# Changing a nanobody's interface with a YraN family protein

The target was a YraN family protein from Bdellovibrionales.

Target sequence: MIFLLQKNNWVLEFQRFKTVVAEVDLIFSKDDRIFLIEVKKLNDDWRAFQRVGRNQYFSLQKNLVYLSTRLPAFRFESFVCWVDRLNRISFVRVD

Starting nanobody (VHH), numbered sequentially along its chain: EVQLVESGGGVVQPGGSLRLSCVASRIISGLYYMAWYRQTPGNQRDWLATITPGGSAAYADSVKGRFTVSRDNAKNTVYLQMNSLRPEDTALYYCRDELREYWGQGTLVTVSS

Predicted complex (target, then binder):
């Protein structure tokens, strides 16, 4: 996943970055855009694929607000990225 | 506990160039999102540019094309290359750690003949 994003000129900023409000799994940037990404692994609990848990959504939204207010020069977007056992990936934008 | 120290300010003629440096002292972790601001007397500090840890940058319209922010993470240093300087660029220039909300003391740039 990281390699594919970097191949498309996305810059890796952080992995497992802790703010005062929550942890973010991955942060990437491209130009004036910053992408907050929560990574979910599809494993024996396949039901996680069908829905984003309230806690994961809350943490991502907390950091979206926290970071965007401190970095107003950048446009923030947030995603949940699903990774299966064969390392196939799916991105879902989270509003 | 983080101290930011700007340097490189001075007096320069219109059309000239200066390179400002901002070095962090007494930190164990690297610099995060670093920004440059400037201030003239009686005015609020104006945002100029912000650079991400990975090197992506955003600029204010007033300096886009003339100023370039860069960083050397090994040295915990952020730079502001200022080209084509004008008298209205005369100000006290500050660096800031945007997430930790630390300010440097400032370095004075004067553009005059």
């Amino acid at each position: 996943m990281i390699f594919l994003l970097q191949k498309n000129n996305w810059v890796l900023e952080f992995q497992r970055f802790k703010t005062v409000v929550a942890e973010v799994d991955l942060i990437f940037s491209k130009d004036d855009r910053i992408f907050l990404i929560e990574v979910k692994k599809l494993n024996d609990d396949w039901r996680a694929f069908q829905r984003v848990g309230r806690n994961q959504y809350f943490s991502l939204q907390k950091n979206l607000v926290y970071l965007s207010t401190r970095l107003p020069a950048f446009r923030f977007e947030s995603f949940v990225c699903w990774v299966d056992r064969l390392n196939r990936i799916s991105f879902v934008r989270v509003d | 506990e983080v101290q930011l120290v700007e340097s490189g300010g001075g007096v320069v003629q219109p059309g000239g160039s200066l390179r400002l440096s901002c070095v962090a002292s007494r930190i164990i972790s690297g610099l995060y999102y670093m920004a440059w601001y400037r201030q003239t007397p009686g005015n609020q500090r104006d945002w100029l540019a912000t650079i991400t840890p990975g090197g992506s940058a955003a600029y204010a319209d007033s300096v886009k094309g003339r100023f370039t922010v860069s960083r050397d993470n090994a040295k915990n240093t952020v730079y502001l290359q200022m080209n084509s300087l004008r008298p209205e660029d005369t100000a006290l220039y500050y660096c800031r750690d945007e997430l930790r909300e630390y300010w440097g003391q400032g370095t004075l740039v004067t553009v005059s003949s």

All structures here were modeled, and the effects on binding are computed estimates that no experiment has tested.

## 1. Tyr32→Ile and Thr50→Asn

The first variant combined Tyr32→Ile in CDR1 with Thr50→Asn in CDR2 and scored far below its parent, the starting nanobody. Tyr32 had rested against target Phe14 and Phe17, and Thr50 against target Phe74. The variant could not be placed reliably on the target, and either change could have been responsible.

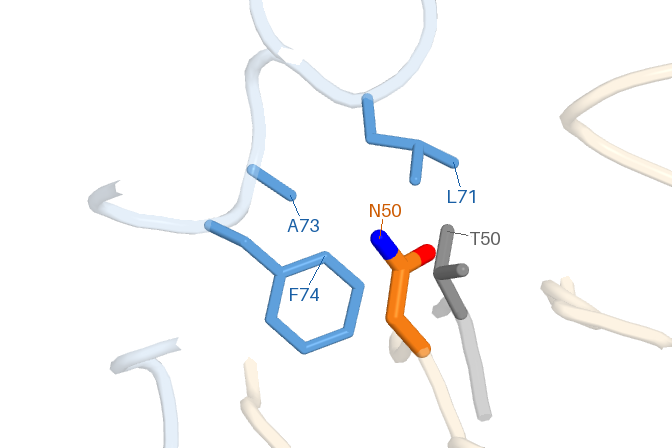
Thr50→Asn is shown near target Leu71, Ala73 and Phe74, with the old side chain gray, the new one orange and target residues blue. Each close-up shows one of several predicted models, with close polar atoms joined by dashes; the text follows the consensus of the predictions, so the two can differ.

## 2. Pro53→Phe

Pro53→Phe, in CDR2, was predicted to improve binding. Proline had touched only target Phe14. Phenylalanine kept that contact, leaned against target Glu13 and formed a backbone hydrogen bond to it, while binder Tyr33 also gained a hydrogen bond to Glu13. Proline has no backbone NH to donate, so the benefit may have come from the main chain as much as from the new ring. This variant became the parent.

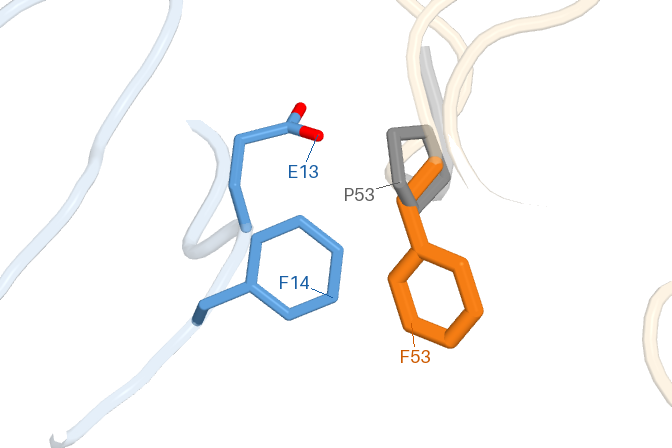
Pro53→Phe is shown beside target Glu13 and Phe14.

## 3. Gly54→Trp

At the next CDR2 position, Gly54→Trp ranked far lower than the parent. Tryptophan retained glycine's backbone hydrogen bond to target Glu13, bonded to that residue's main chain, and lay against target Val11 and Glu13. However, binder Tyr33 lost its hydrogen bond to Glu13, and Phe53 lost its packing there. The bulky indole may have made its contacts by unsettling its neighbors.

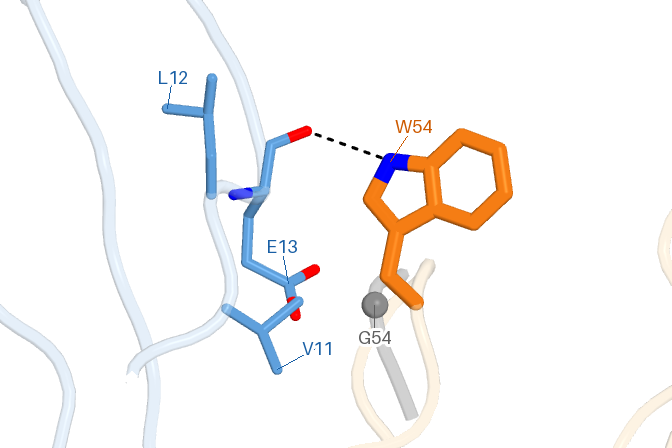
Gly54→Trp is shown with target Val11, Leu12 and Glu13.

## 4. Thr50→Asp and Ala57→Val

Together, the CDR2 changes Thr50→Asp and Ala57→Val were predicted to impair binding severely. In the parent, Thr50 sat against target Phe74, whereas Ala57 only grazed target Asp31 and Phe74. No dependable binding arrangement emerged. Burying a carboxylate beside a nonpolar ring is generally costly, which made aspartate the likelier cause, although the changes were not separated.

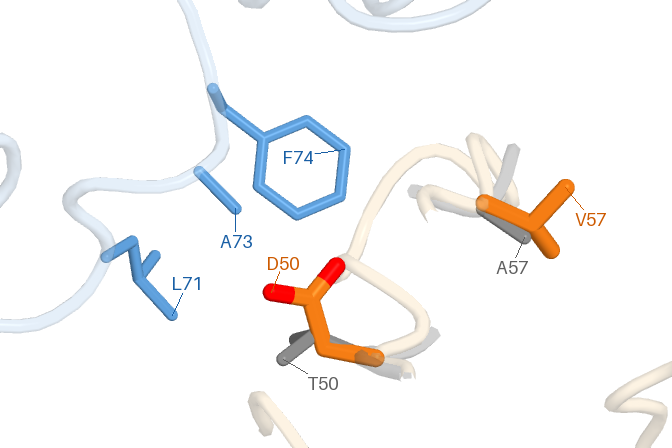
Thr50→Asp and Ala57→Val are overlaid on the parent's pose near target Leu71, Ala73 and Phe74.

## 5. Tyr33→Leu and Phe53→Tyr

A variant carrying Tyr33→Leu in CDR1 and Phe53→Tyr in CDR2 was predicted to bind much worse. Leu33 kept target Leu71 and reached Ile34, but gave up the tyrosine's contacts with Glu13 and Phe14. Tyr53 retained the backbone bond to target Glu13, yet its packing moved to Val11.

The whole nanobody shifted. Binder Thr52 and Gly54 lost their hydrogen bonds to Glu13, Tyr32 left target Phe17, and binder Arg96 approached the similarly charged target Arg70. This broad rearrangement probably contributed to the decline, whichever change set it off.

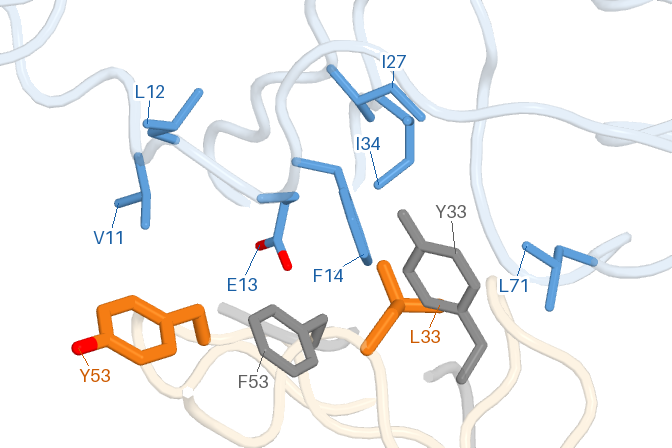
Tyr33→Leu and Phe53→Tyr are shown among target Val11, Glu13, Phe14, Ile34 and Leu71.

## 6. Tyr33→Arg

Tyr33→Arg alone scored far below the parent. Tyrosine had spanned target Phe14 and Leu71 while hydrogen bonding to Glu13, whereas the arginine variant's position was too uncertain to assign contacts. Although arginine could in principle pair with Glu13, its charge was probably a poor match for the two hydrophobic neighbors.

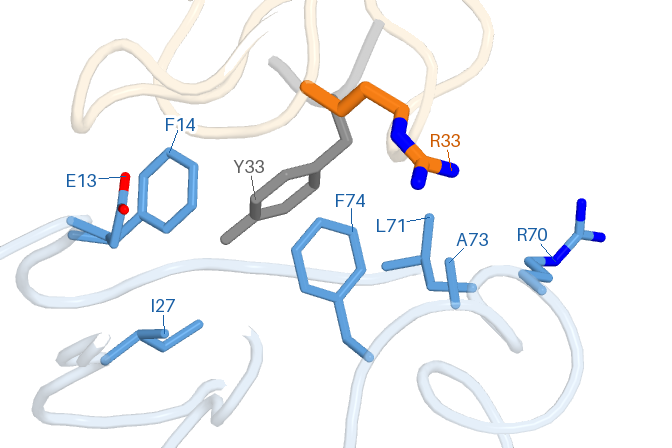
Tyr33→Arg is shown with target residues including Glu13, Phe14, Arg70 and Leu71.

## 7. Gly54→Tyr

Gly54→Tyr was predicted to destabilize the complex greatly. The ring added contacts with target Val11, Leu12 and Glu13, and the backbone bond to Glu13 survived. As with tryptophan, binder Tyr33 lost its hydrogen bond and Phe53 its packing against Glu13. The two results suggested that large aromatic groups did not suit position 54, without establishing that those particular losses were the cause.

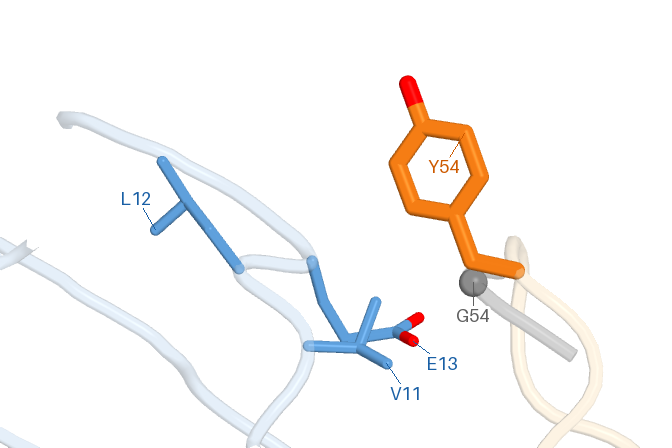
Gly54→Tyr is shown alongside target Val11, Leu12 and Glu13.

## 8. Tyr33→Phe and Gly54→Leu

With Tyr33→Phe and Gly54→Leu, the nanobody was predicted to bind better. Phe33 lacked the hydroxyl that had bonded to target Glu13 but still lay against Phe14 and Leu71. Leu54 kept the backbone bond to Glu13 and added packing against target Val11 and Glu13.

Binder Phe53 again lost its packing against Glu13. Both contacts lost with aromatic residues at position 54 were therefore dispensable here, making ring size or shape a more plausible explanation for those results. This comparison could not divide the credit between the two changes, and both were carried forward in the new parent.

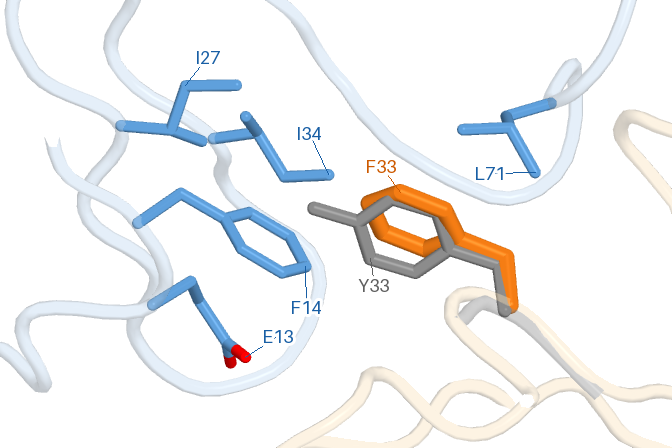
Tyr33→Phe is shown among target Glu13, Phe14, Ile27, Ile34 and Leu71.

## 9. Thr52→Ile

The CDR2 change Thr52→Ile ranked lower than the new parent. Threonine had touched target Glu13 and Phe74 and hydrogen bonded to Glu13. Isoleucine extended the packing to target Phe14 and Ile34 but lost the bond. Elsewhere, binder Ser56 gained a hydrogen bond to Glu13, and Ala58 lost contact with target Ala73. A small hydroxyl-bearing residue beside the glutamate appeared to be worth more than extra hydrophobic surface.

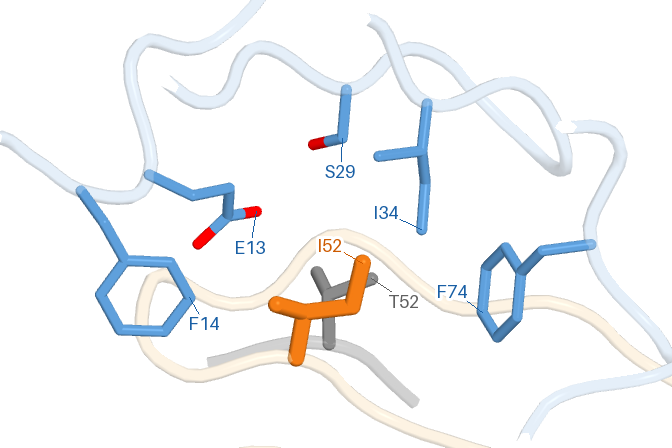
Thr52→Ile is shown with target Glu13, Phe14, Ser29, Ile34 and Phe74.

## 10. Tyr32→Lys and Glu98→Ser

Pairing Tyr32→Lys with Glu98→Ser in CDR3 was predicted to impair binding. Lysine still reached target Phe14 and Phe17, though with a flexible chain in place of a flat ring. The short serine only brushed target Arg70 and Leu71, where glutamate had rested against Leu71, and binder Leu99 also lost its Leu71 contact. Poorer packing at either site could have accounted for the result.

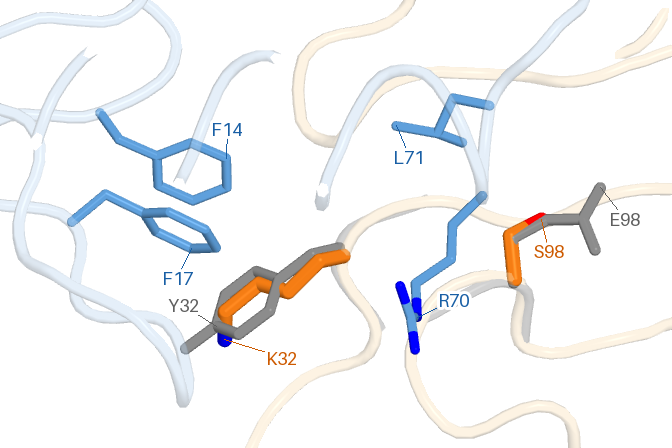
Tyr32→Lys and Glu98→Ser are shown with target Phe14, Phe17, Arg70 and Leu71.

## 11. Phe33→Trp and Leu54→Asn

The combination of Phe33→Trp and Leu54→Asn scored far below the parent. Tryptophan kept target Phe14 and Leu71, added Glu13, Ile27, Ile34 and Phe76, and hydrogen bonded to Glu13. Asparagine exchanged leucine's packing for a hydrogen bond to the backbone of target Leu12. Meanwhile, binder Ala58 lost target Ala73, and Leu99 lost target Leu67. The larger ring may have disturbed the fit elsewhere, but its effect was not separated from that of asparagine.

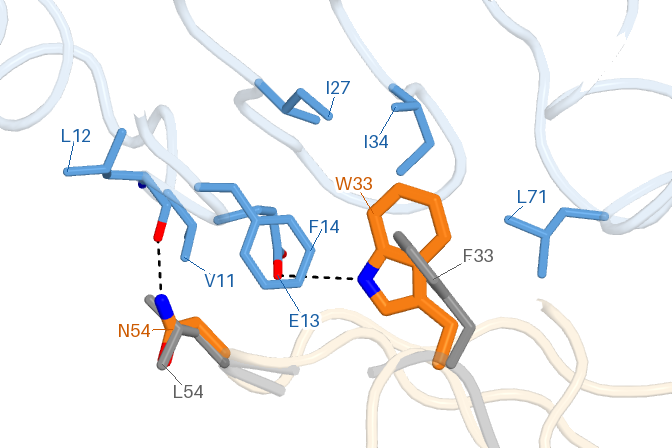
Phe33→Trp and Leu54→Asn are shown among target residues including Leu12, Glu13, Phe14, Ile27, Ile34 and Leu71.

## 12. Tyr32→Met and Leu54→Lys

Tyr32→Met together with Leu54→Lys was predicted to bind worse. Methionine met target Phe14 and Phe17 as tyrosine had, and lysine reproduced leucine's contacts with target Val11 and Glu13, including the backbone bond. The contacts thus did not explain the decline. Loss of the aromatic ring at position 32 was one possibility, consistent with variants 1 and 10.

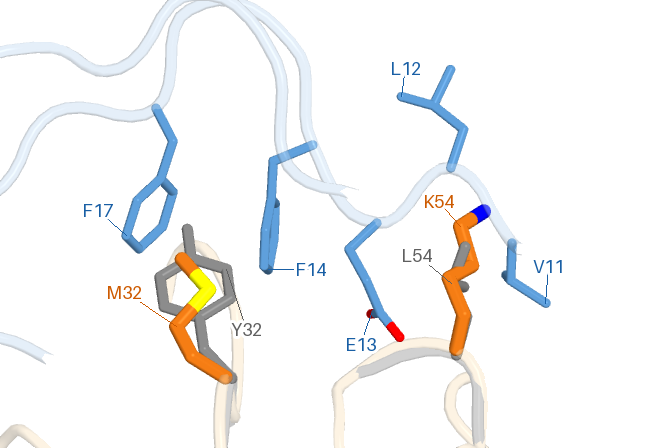
Tyr32→Met and Leu54→Lys are shown with target Val11, Leu12, Glu13, Phe14 and Phe17.

## 13. Leu54→Ala

Leu54→Ala left predicted binding essentially unchanged. Alanine no longer reached target Val11, but it still touched Glu13 and kept the backbone hydrogen bond. The Val11 contact therefore seemed to contribute little. The parent retained Leu54.

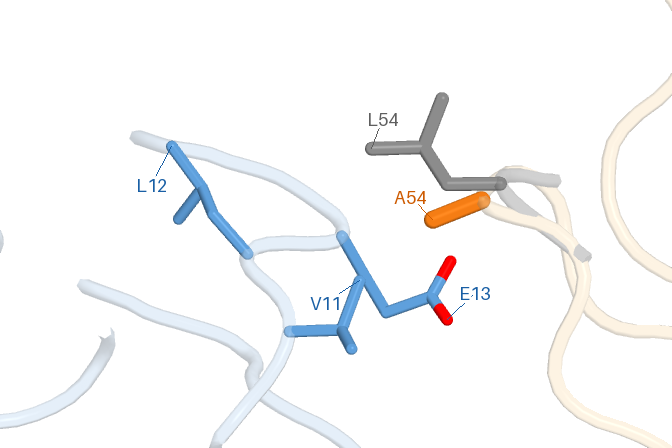
Leu54→Ala is shown next to target Val11, Leu12 and Glu13.

## 14. Glu98→Leu and Leu99→Trp

Two adjacent CDR3 changes, Glu98→Leu and Leu99→Trp, were predicted to destabilize the complex. Leu98 maintained the contact with target Leu71. Trp99 kept target Phe17, Leu67 and Arg70 but lost Leu71. Both new residues formed backbone hydrogen bonds to Arg70, and binder Ala57 gained a main-chain bond with target Asp31. These additions may have been outweighed by a poorer fit of the indole, or by removal of a negative charge near Arg70.

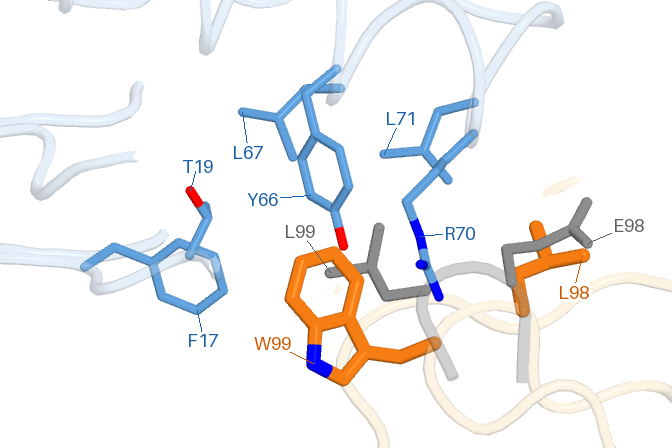
Glu98→Leu and Leu99→Trp are shown with target residues including Phe17, Leu67, Arg70 and Leu71.

## 15. Leu99→Ala

Leu99→Ala on its own ranked far lower than the parent. Leucine had nestled between target Phe17, on a strand, and Leu67, Arg70 and Leu71, at and just beyond the end of a helix. With only a methyl group there, the nanobody found no convincing placement. Filling this largely hydrophobic site appeared to anchor the interface.

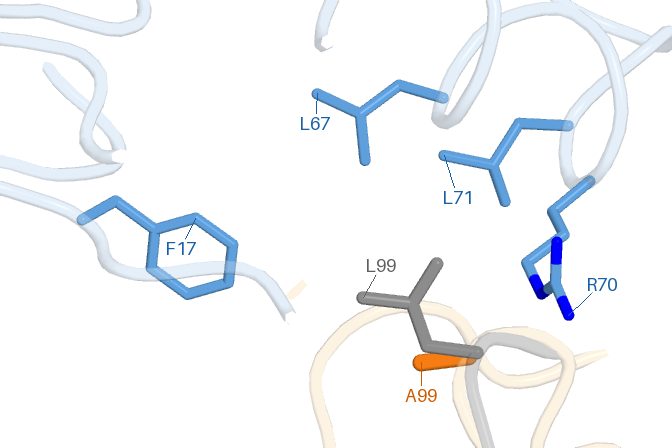
Leu99→Ala is overlaid on the parent's pose beside target Phe17, Leu67, Arg70 and Leu71.

## 16. Phe33→Tyr

The reversion Phe33→Tyr scored below the parent. Tyrosine contacted target Phe14 and Leu71 as phenylalanine had, but did not recover its earlier hydrogen bond to Glu13, and binder Thr52 lost its packing against Glu13. This variant isolated one change from variant 8 and showed that phenylalanine was preferred when Leu54 was present. An unpaired hydroxyl in nonpolar surroundings was a plausible reason.

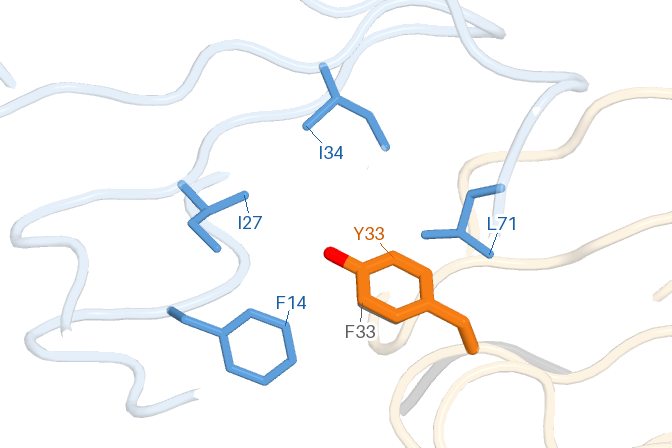
Phe33→Tyr is shown among target Phe14, Ile27, Ile34 and Leu71.

## 17. Phe33→Gly and Thr50→Pro

Phe33→Gly combined with Thr50→Pro was predicted to impair binding greatly. Glycine removed the ring that had met target Phe14 and Leu71, while proline replaced the threonine beside target Phe74 and would have constrained the backbone. The modeled arrangement was unreliable, so lost packing and backbone distortion both remained possible causes.

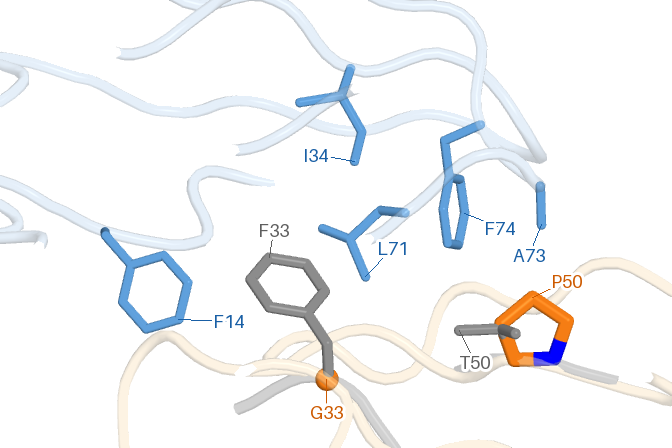
Phe33→Gly and Thr50→Pro are overlaid on the parent's pose with target Phe14, Ile34, Leu71, Ala73 and Phe74.

## 18. Phe53→Arg

Phe53→Arg ranked about level with the parent. Arginine preserved the backbone bond to target Glu13 and the contact with Phe14. It also lay against Glu13 and bonded to its main chain, while binder Phe33 reached target Ile34. That such different side chains performed alike suggested that the gain in variant 2 came mainly from replacing proline and allowing the backbone bond. Phe53 stayed in the parent.

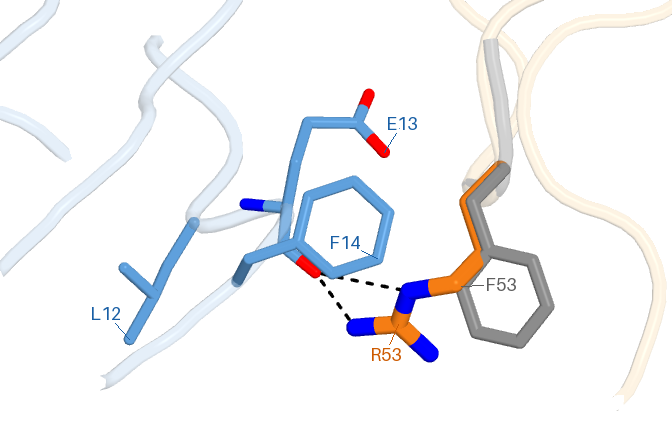
Phe53→Arg is shown beside target Leu12, Glu13 and Phe14.

## 19. Ser56→Tyr and Leu99→Lys

A variant with Ser56→Tyr in CDR2 and Leu99→Lys in CDR3 was predicted to bind far worse. Serine had hydrogen bonded to target Ser29, and leucine had occupied the site formed by target Phe17, Leu67, Arg70 and Leu71. The new contacts could not be modeled with confidence. Lysine would have brought a positive charge into a mostly nonpolar site beside an arginine, a likely penalty, though the bulkier tyrosine may also have contributed.

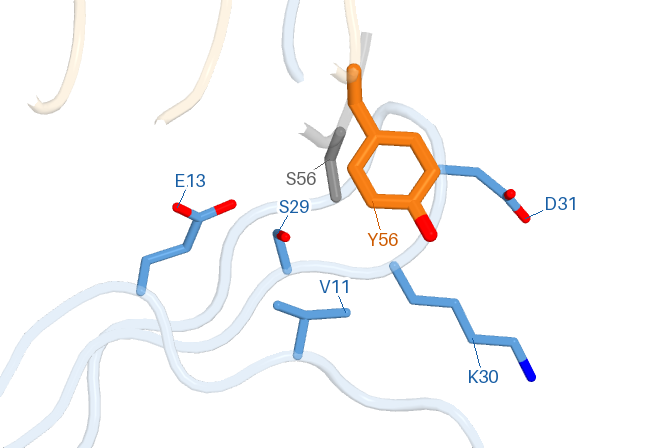
Ser56→Tyr is shown with target Val11, Glu13, Ser29, Lys30 and Asp31.

## The resulting design and what the predictions favored

The best design was variant 8, which carried Tyr33→Phe, Pro53→Phe and Gly54→Leu relative to the start. It ranked far higher than the starting nanobody, and its interface was predicted with moderate confidence.

Final sequence: EVQLVESGGGVVQPGGSLRLSCVASRIISGLYFMAWYRQTPGNQRDWLATITFLGSAAYADSVKGRFTVSRDNAKNTVYLQMNSLRPEDTALYYCRDELREYWGQGTLVTVSS

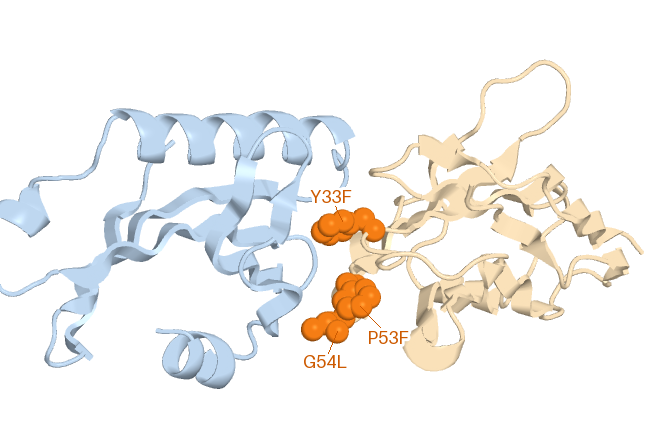
The whole final complex is shown with the target pale blue, the binder pale orange and the side chains that differ from the start as orange spheres.

The predictions favored a binder that covered target Phe14, Phe17, Leu67 and Leu71 with well-fitted hydrophobic side chains. Single changes supported leucine at binder position 99 and phenylalanine at 33. Keeping Tyr32, Thr50, Ser56 and Glu98 was also consistent with the results, although each was changed only alongside another residue. The contacts of binder Trp47 and Ala58 around target Ala73, and the salt bridge from Glu101 to target Arg70, were never probed directly.

Around target Glu13, the predictions favored hydrogen bonding from CDR2: threonine at 52, a residue with a backbone NH at 53, such as phenylalanine or arginine, and leucine or alanine at 54. They disfavored large aromatic residues at 54, arginine at 33, isoleucine at 52 and truncation of Leu99. Larger side chains often added contacts yet ranked lower, so fit appeared to matter more to this target than the amount of surface touched.